# A minibinder against acyl carrier protein

Target, acyl carrier protein: MAIEVVYERLTDILRDVFDDDALVARPGLAADQVPGWDSFAHLRLIFSVEKAFDVSFSASQMSGLKNVGELAELIDSKLSKQ

Starting binder: SPEEIAEELVNLIKELAKKEGLDPKEFLEELTKYFIKNAPEGIIESLLAHLKIIEENTSDEDMKEASAKAVEVLEEALAEAQ

Predicted starting complex, target first:
Amino acid sequence: MAIEVVYERLTDILRDVFDDDALVARPGLAADQVPGWDSFAHLRLIFSVEKAFDVSFSASQMSGLKNVGELAELIDSKLSKQ
Amino acid sequence: SPEEIAEELVNLIKELAKKEGLDPKEFLEELTKYFIKNAPEGIIESLLAHLKIIEENTSDEDMKEASAKAVEVLEEALAEAQ
């Protein structure tokens, strides 16, 4: 799956999780830039990604994500192992 | 409502644990440990708040007990950060 398609899917997921149609997935997007990105929203985001891409994340991976770019790279890494 | 929030959080924790192949109580323990280690303080504080909602409102006695233990661990970690 091309990385551009990963970002397109992440944009849809972010908009749904945060109820904000103006959001766009980009590498530098981080929790402190998005109102409502608390731990519950973070876990909802992770679960939505797991379902959309058919991947799984460990607790260590979930807790260590600093921005959407790291999330996209982690997704890409997991898809390359399928 | 807090009961609906608790139910949604409990179900989310169980689904994340299932995808990682872990028992939900074990997963919550790992999640708490790694969020303390890796996550920003604001995220840790929101996890604490959501676990208190579970502890106070869930009908799942195993998850109630696990959440109470996680709350104790999180409160100690936040106090030590002062």

All structures and outcomes here were computed rather than measured, with the effect of each mutation inferred from a model's appraisal of the interface.

## 1. E15Q/L47D

The binder variant E15Q/L47D was a far poorer predicted binder than the starting design, which remained the template. Originally, E15 lay against target F47, while L47 touched target S39 and formed a backbone hydrogen bond with it. The variant could not be placed on the target with confidence. Burying an aspartate may have been costly, but the two mutations were not separated.

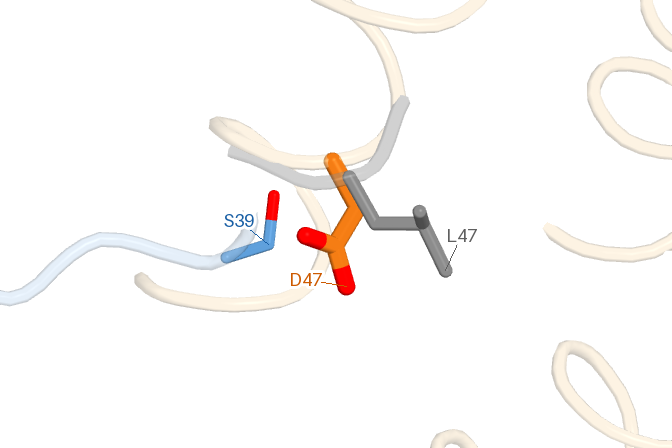
L47D near target S39, with the variant overlaid on the earlier pose, the old side chain gray, the new one orange and the target blue. Throughout, dashed lines are the polar contacts of just the one model drawn; the text goes by what most predictions agree on, which may be fewer bonds.

## 2. K19R/Y34A

K19R/Y34A was predicted to bind much more tightly and became the template. K19 had touched target E50 and paired with D54. The arginine instead formed a salt bridge with E50, lay against F47 and hydrogen-bonded to the backbone of E50 and V55, using the several donors of its guanidinium group. On the binder's second helix, A34 gave up the tyrosine's contact with target S60 but retained A59 and a backbone hydrogen bond to S63. Either mutation could have contributed.

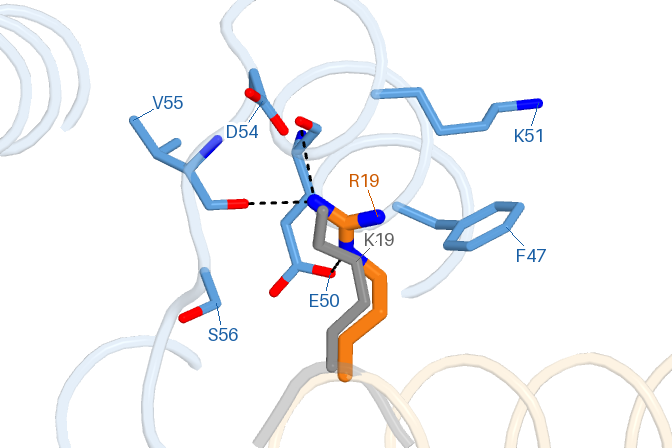
K19R among target F47, E50, D54 and V55.

## 3. E20Y

The calculation strongly disfavored E20Y, and it was discarded. The glutamate had rested on target S58, whereas the tyrosine hydrogen-bonded to E50 and the F57 backbone and reached M62. Binder L16 and F27 both lost M62, suggesting that the ring disturbed existing packing at a cost its new bonds did not repay.

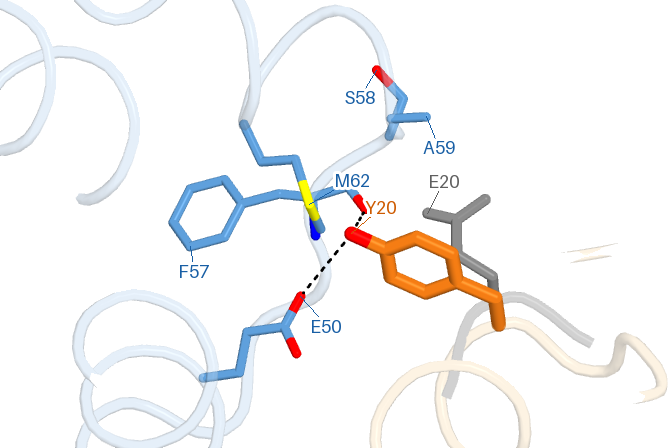
E20Y beside target E50, F57, S58 and M62.

## 4. L16I/E20D/N38S

L16I/E20D/N38S was far inferior by the score and was set aside. I16 kept the leucine's partners, target L43, F47 and M62. D20 left S58 and brought its negative charge close to target E50, a plausible source of repulsion. S38 still hydrogen-bonded to target S63 but lacked the asparagine's packing against S63 and G64.

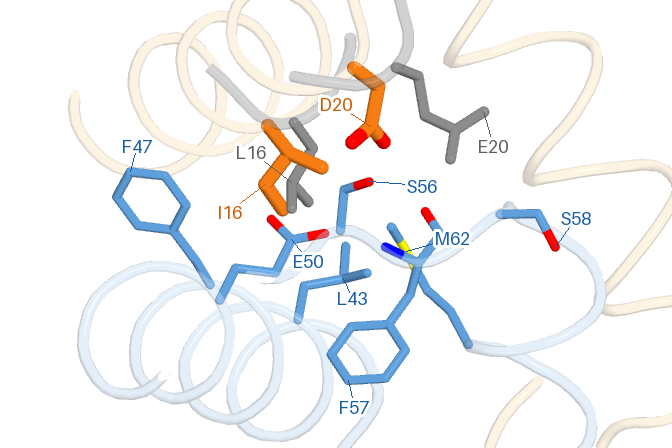
L16I and E20D with target L43, F47, E50, S58 and M62.

## 5. E20R

E20R gave a better predicted binder and was carried forward. In place of the glutamate's contact with target S58, the arginine formed a salt bridge with E50, hydrogen-bonded to the F57 backbone and touched M62, although binder L16 lost M62. Tyrosine had reached the same partners, so the positive charge and flexible chain probably made the difference.

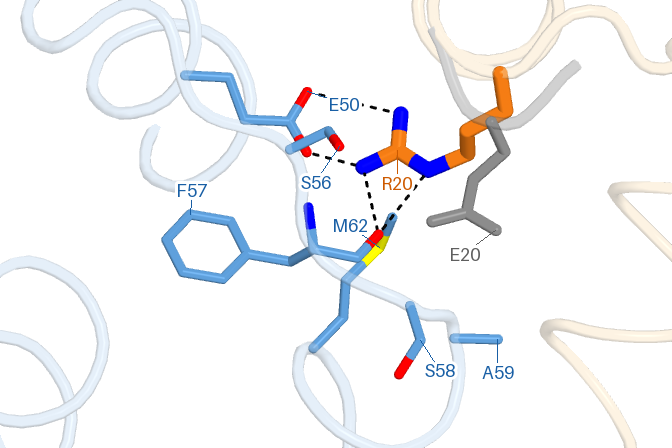
E20R with target E50, F57, S58 and M62.

## 6. F27Y/I43R

With F27Y/I43R the prediction was essentially unchanged, and the template was retained. Y27 lost the phenylalanine's hold on target M62, which binder L31 now touched. On the third helix, R43 exchanged packing against target D38 and S39 for hydrogen bonds involving S39, S63 and L65. Gains and losses may have balanced.

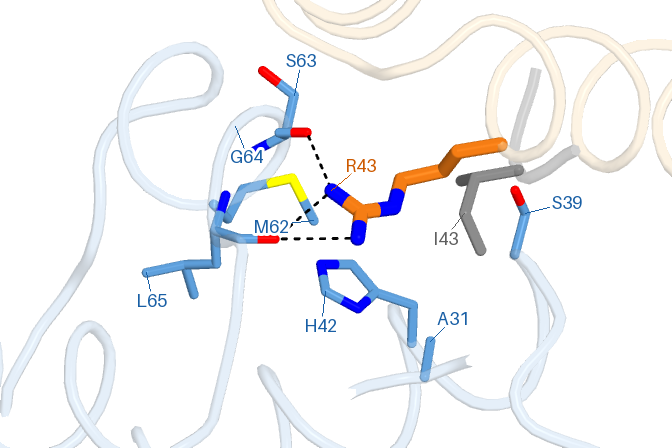
I43R near target S39, S63 and L65.

## 7. F35A

F35A was predicted to bind more weakly and was not kept. The ring on the second helix had covered target L43 and S63, whereas alanine only grazed S63. The truncation probably left a gap over the hydrophobic L43.

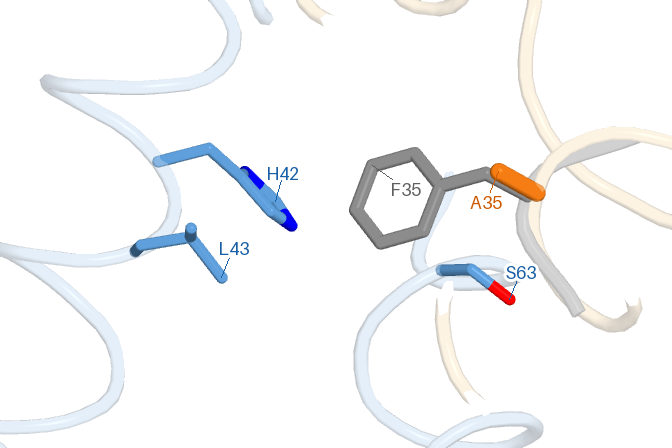
F35A opposite target H42, L43 and S63.

## 8. L16I

On its own, L16I was inferior by the score, so leucine stayed. Both isomers touched target L43 and F47, and the contacts therefore offered no explanation. Isoleucine branches closer to the backbone and may have fitted this helical site less comfortably.

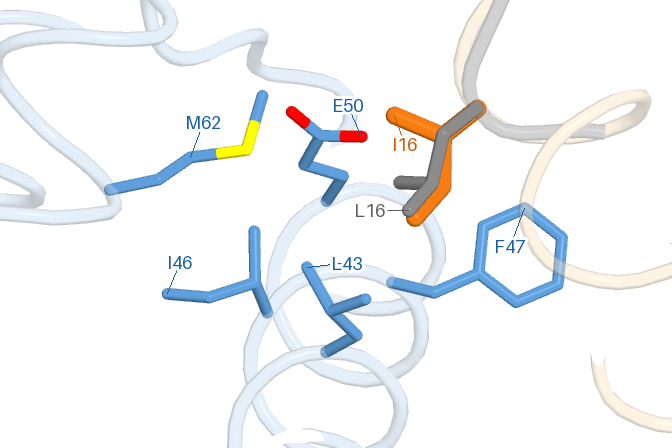
L16I facing target L43 and F47.

## 9. L12M/R20Y

Predicted binding was much worse for L12M/R20Y, which was dropped. M12 preserved the leucine's contacts with target F40, L43, R44 and F47. Y20 settled against F57 and S58 without the arginine's salt bridge to E50 or its hydrogen bond to F57, and binder R19 lost F47. The earlier result with tyrosine made position 20 the likelier cause.

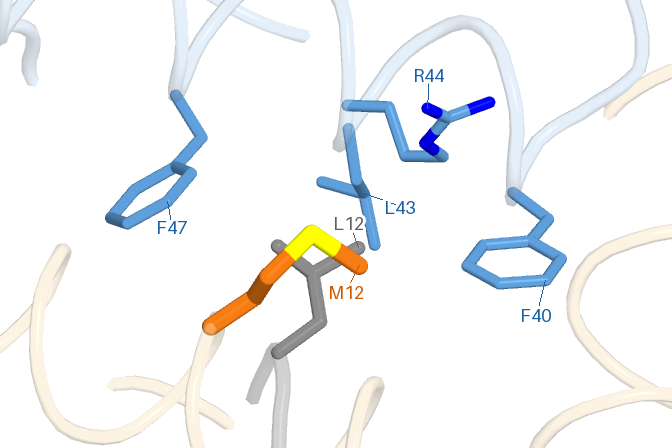
L12M amid target F40, L43, R44 and F47.

## 10. L12Y/A39K/H50N

L12Y/A39K/H50N was a poorer predicted binder and went no further. Y12 no longer reached target L43, and binder L16 and L31 lost that residue too. N50 kept the histidine's hydrogen bond to target S39 but not its packing on D38 and F40. In a binder loop, K39 made no lasting contact where alanine had brushed target S63. Reduced cover of L43 and F40 could account for the decline.

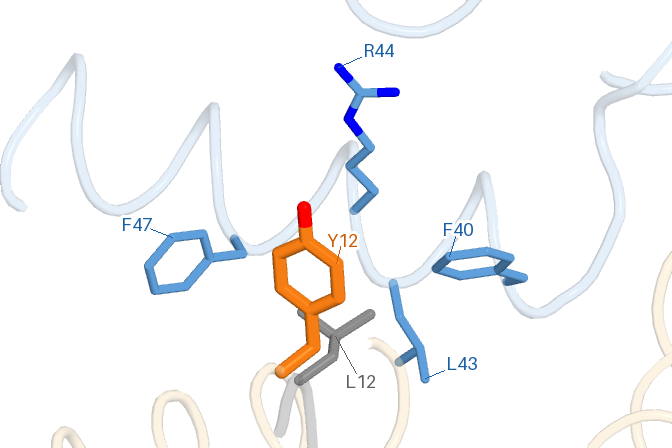
L12Y with target F40, L43, R44 and F47.

## 11. L31F/L47Y

L31F/L47Y was heavily disfavored by the calculation and was rejected. F31 added target M62 to the leucine's contact with L43, and Y47 still engaged S39. However, binder I43 lost target D38, and binder S46 lost a hydrogen bond to S39. The larger rings may have crowded the interface, though these changes hardly explained so large a fall.

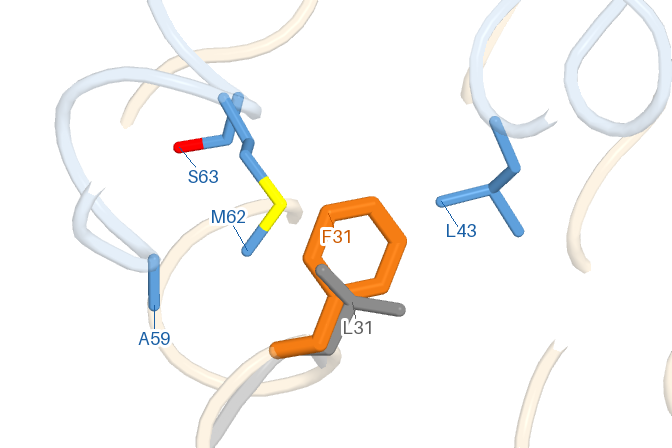
L31F near target L43 and M62.

## 12. E15K

E15K scored about level with the template and was not adopted. Lysine lay against target F47 just as glutamate had. Tolerance of the charge reversal suggested that this contact relied on the side chain's methylene groups.

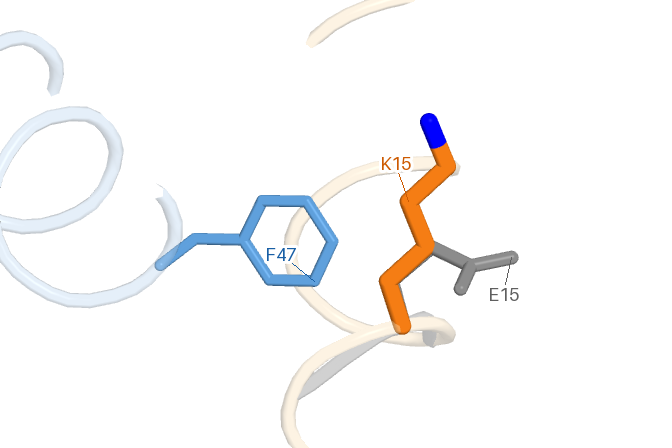
E15K beside target F47.

## 13. L16A/F27M/A34I

L16A/F27M/A34I was predicted to bind far more weakly, leaving the template in place. A16 kept target F47 but lost L43, M27 only skimmed M62, and I34 gained S60 while losing the backbone hydrogen bond to S63. Binder R19 also switched its salt bridge from target E50 to D54. Thinner hydrophobic packing may have unsettled the neighboring polar contacts.

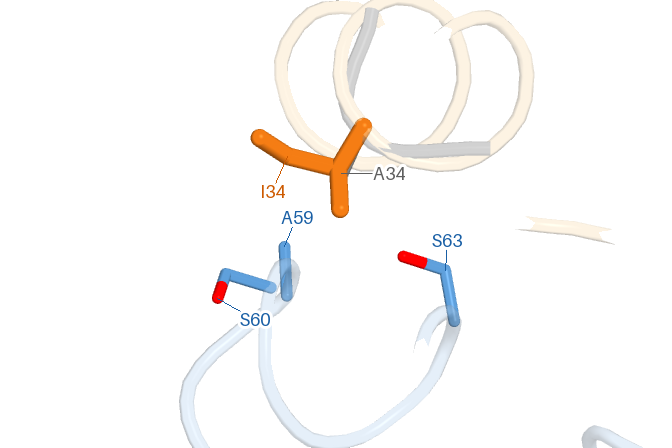
A34I near target A59, S60 and S63.

## 14. E15D/F27E/L31M

The calculation disfavored E15D/F27E/L31M, and none of its mutations was retained. D15 still touched target F47, and M31 reached M62 as well as L43. E27, however, made only marginal contact with M62, which binder R20 also lost. A carboxylate was probably a poor substitute for a ring beside this methionine.

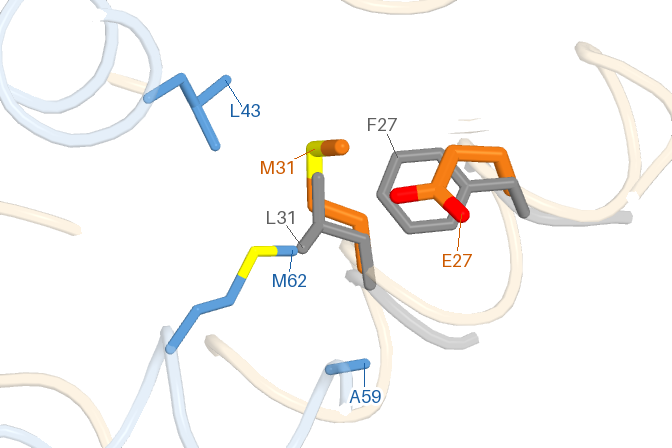
L31M and F27E with target L43, A59 and M62.

## 15. F27H

F27H was a much poorer predicted binder and was discarded. Phenylalanine had rested on target M62, but the histidine variant yielded no reliable arrangement of the complex. The smaller, polar ring may have suited the site badly. Loss of M62 alone seemed insufficient, since Y27 had also lost it in a variant that scored level.

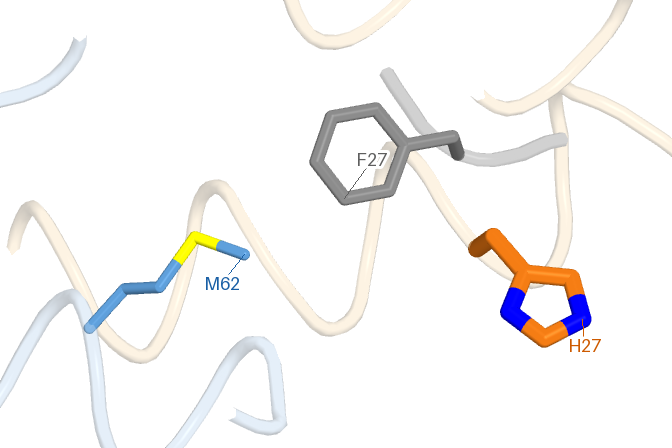
F27H near target M62, with the variant overlaid on the earlier pose.

## 16. R20K/A34Y/L47P

R20K/A34Y/L47P fell far below the template by the score and was abandoned. K20 reproduced the arginine's contacts with target E50, F57 and M62. Y34 regained S60 but lost the backbone hydrogen bond to S63. P47 lost its bond to target S39, and binder I43 lost D38 and S39. Proline, which lacks an amide hydrogen, may have disrupted this part of the third helix, although restoring the tyrosine could also have hurt.

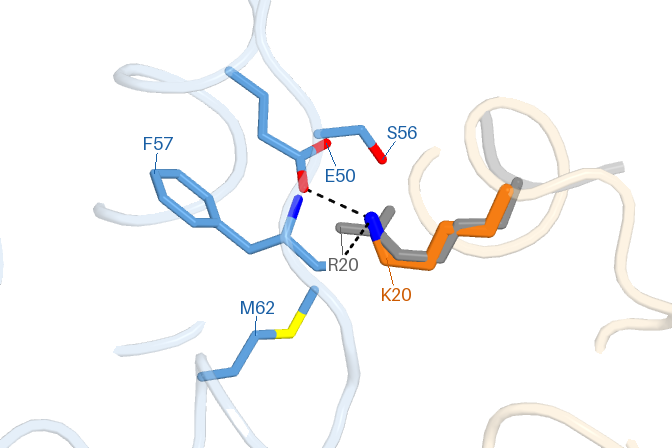
R20K with target E50, F57 and M62.

## 17. L9Q/L16N/S46M

L9Q/L16N/S46M was predicted to bind much worse and was not pursued. Q9 still touched target F40, but N16 lost L43 and kept only F47. M46 remained against D38 without the serine's hydrogen bonds to S39. Both hydrophobic packing and polar anchoring appeared to suffer.

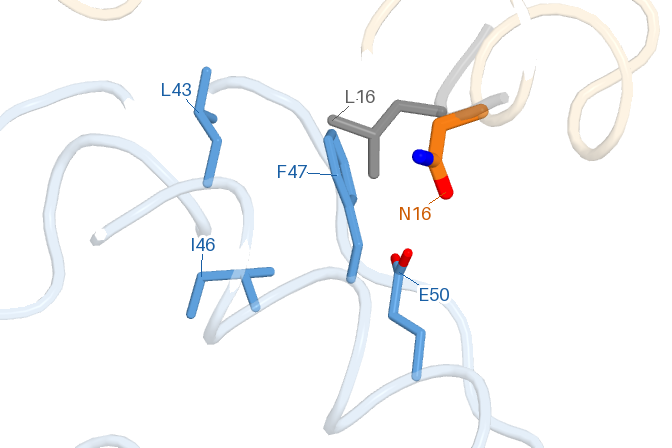
L16N with target L43, I46, F47 and E50.

## 18. L16N

L16N alone gave a poorer predicted binder, and the template stood. Asparagine again lost target L43, as did binder L12, while binder E15 and R19 lost F47. A short amide evidently could not sustain the packing around this position. The decline was smaller than in the preceding variant, implying an additional cost from L9Q, S46M or both.

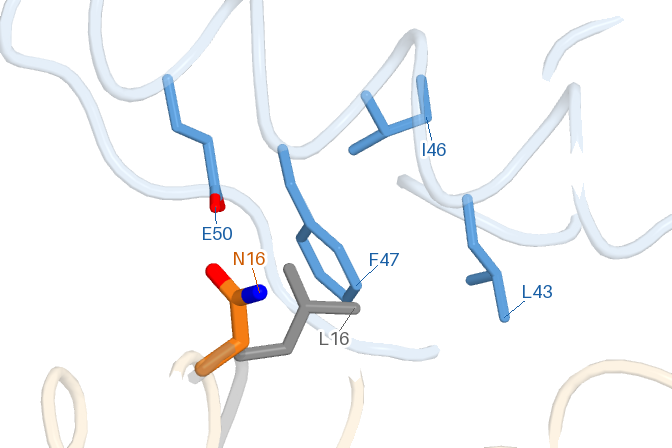
L16N opposite target L43 and F47.

## 19. I5L/L9V/H50Y

I5L/L9V/H50Y was superior by the score and became the template. L5 reached target F40, which isoleucine had not touched consistently, and the smaller V9 kept its contact with that ring. Y50 retained the histidine's packing on D38 and F40 but hydrogen-bonded to D38 instead of S39. Fuller enclosure of F40 was a plausible explanation, though no mutation was tested singly.

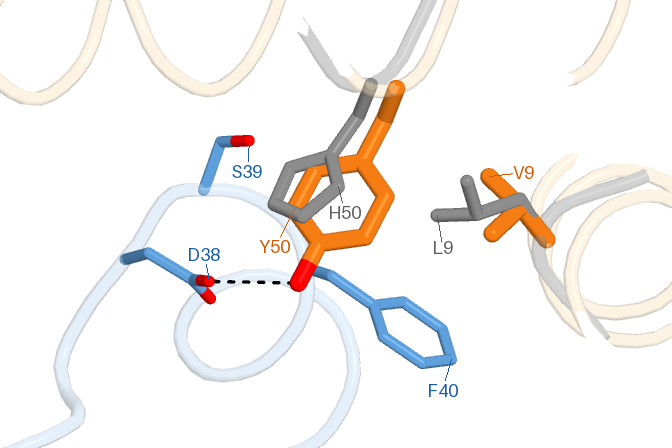
H50Y and L9V around target D38, S39 and F40.

## What the predictions favor

The best design carried I5L/L9V/K19R/E20R/Y34A/H50Y and was predicted to bind far better than the starting design, with a confidently modelled interface.

Final binder: SPEELAEEVVNLIKELAKRRGLDPKEFLEELTKAFIKNAPEGIIESLLAYLKIIEENTSDEDMKEASAKAVEVLEEALAEAQ

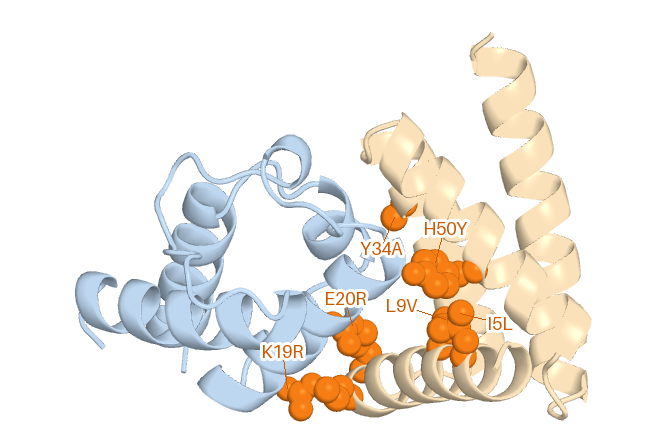
The final complex, with the target pale blue, the binder pale orange and the mutated side chains as orange spheres.

The predictions favor close hydrophobic cover of target F40, L43, F47 and M62. Binder L5, V9, L12 and Y50 surrounded F40, while L12, L16, L31 and F35 covered L43, and F27 met M62. Single mutations supported leucine at 16 and phenylalanine at 27 and 35. Position 15, beside target F47, accepted either charge.

Around target E50, the calculation favors long, positive side chains that also bond to exposed backbone, as R19 and R20 did. The best designs also kept binder S46 and L47 hydrogen-bonded to target S39, and A34 and N38 to target S63.

The predictions argue against tyrosine or acidic residues at binder position 20, branching near the backbone or polarity at 16, histidine at 27 and truncation at 35. Aspartate, tyrosine and proline at 47 also warrant caution, although each appeared only alongside other mutations.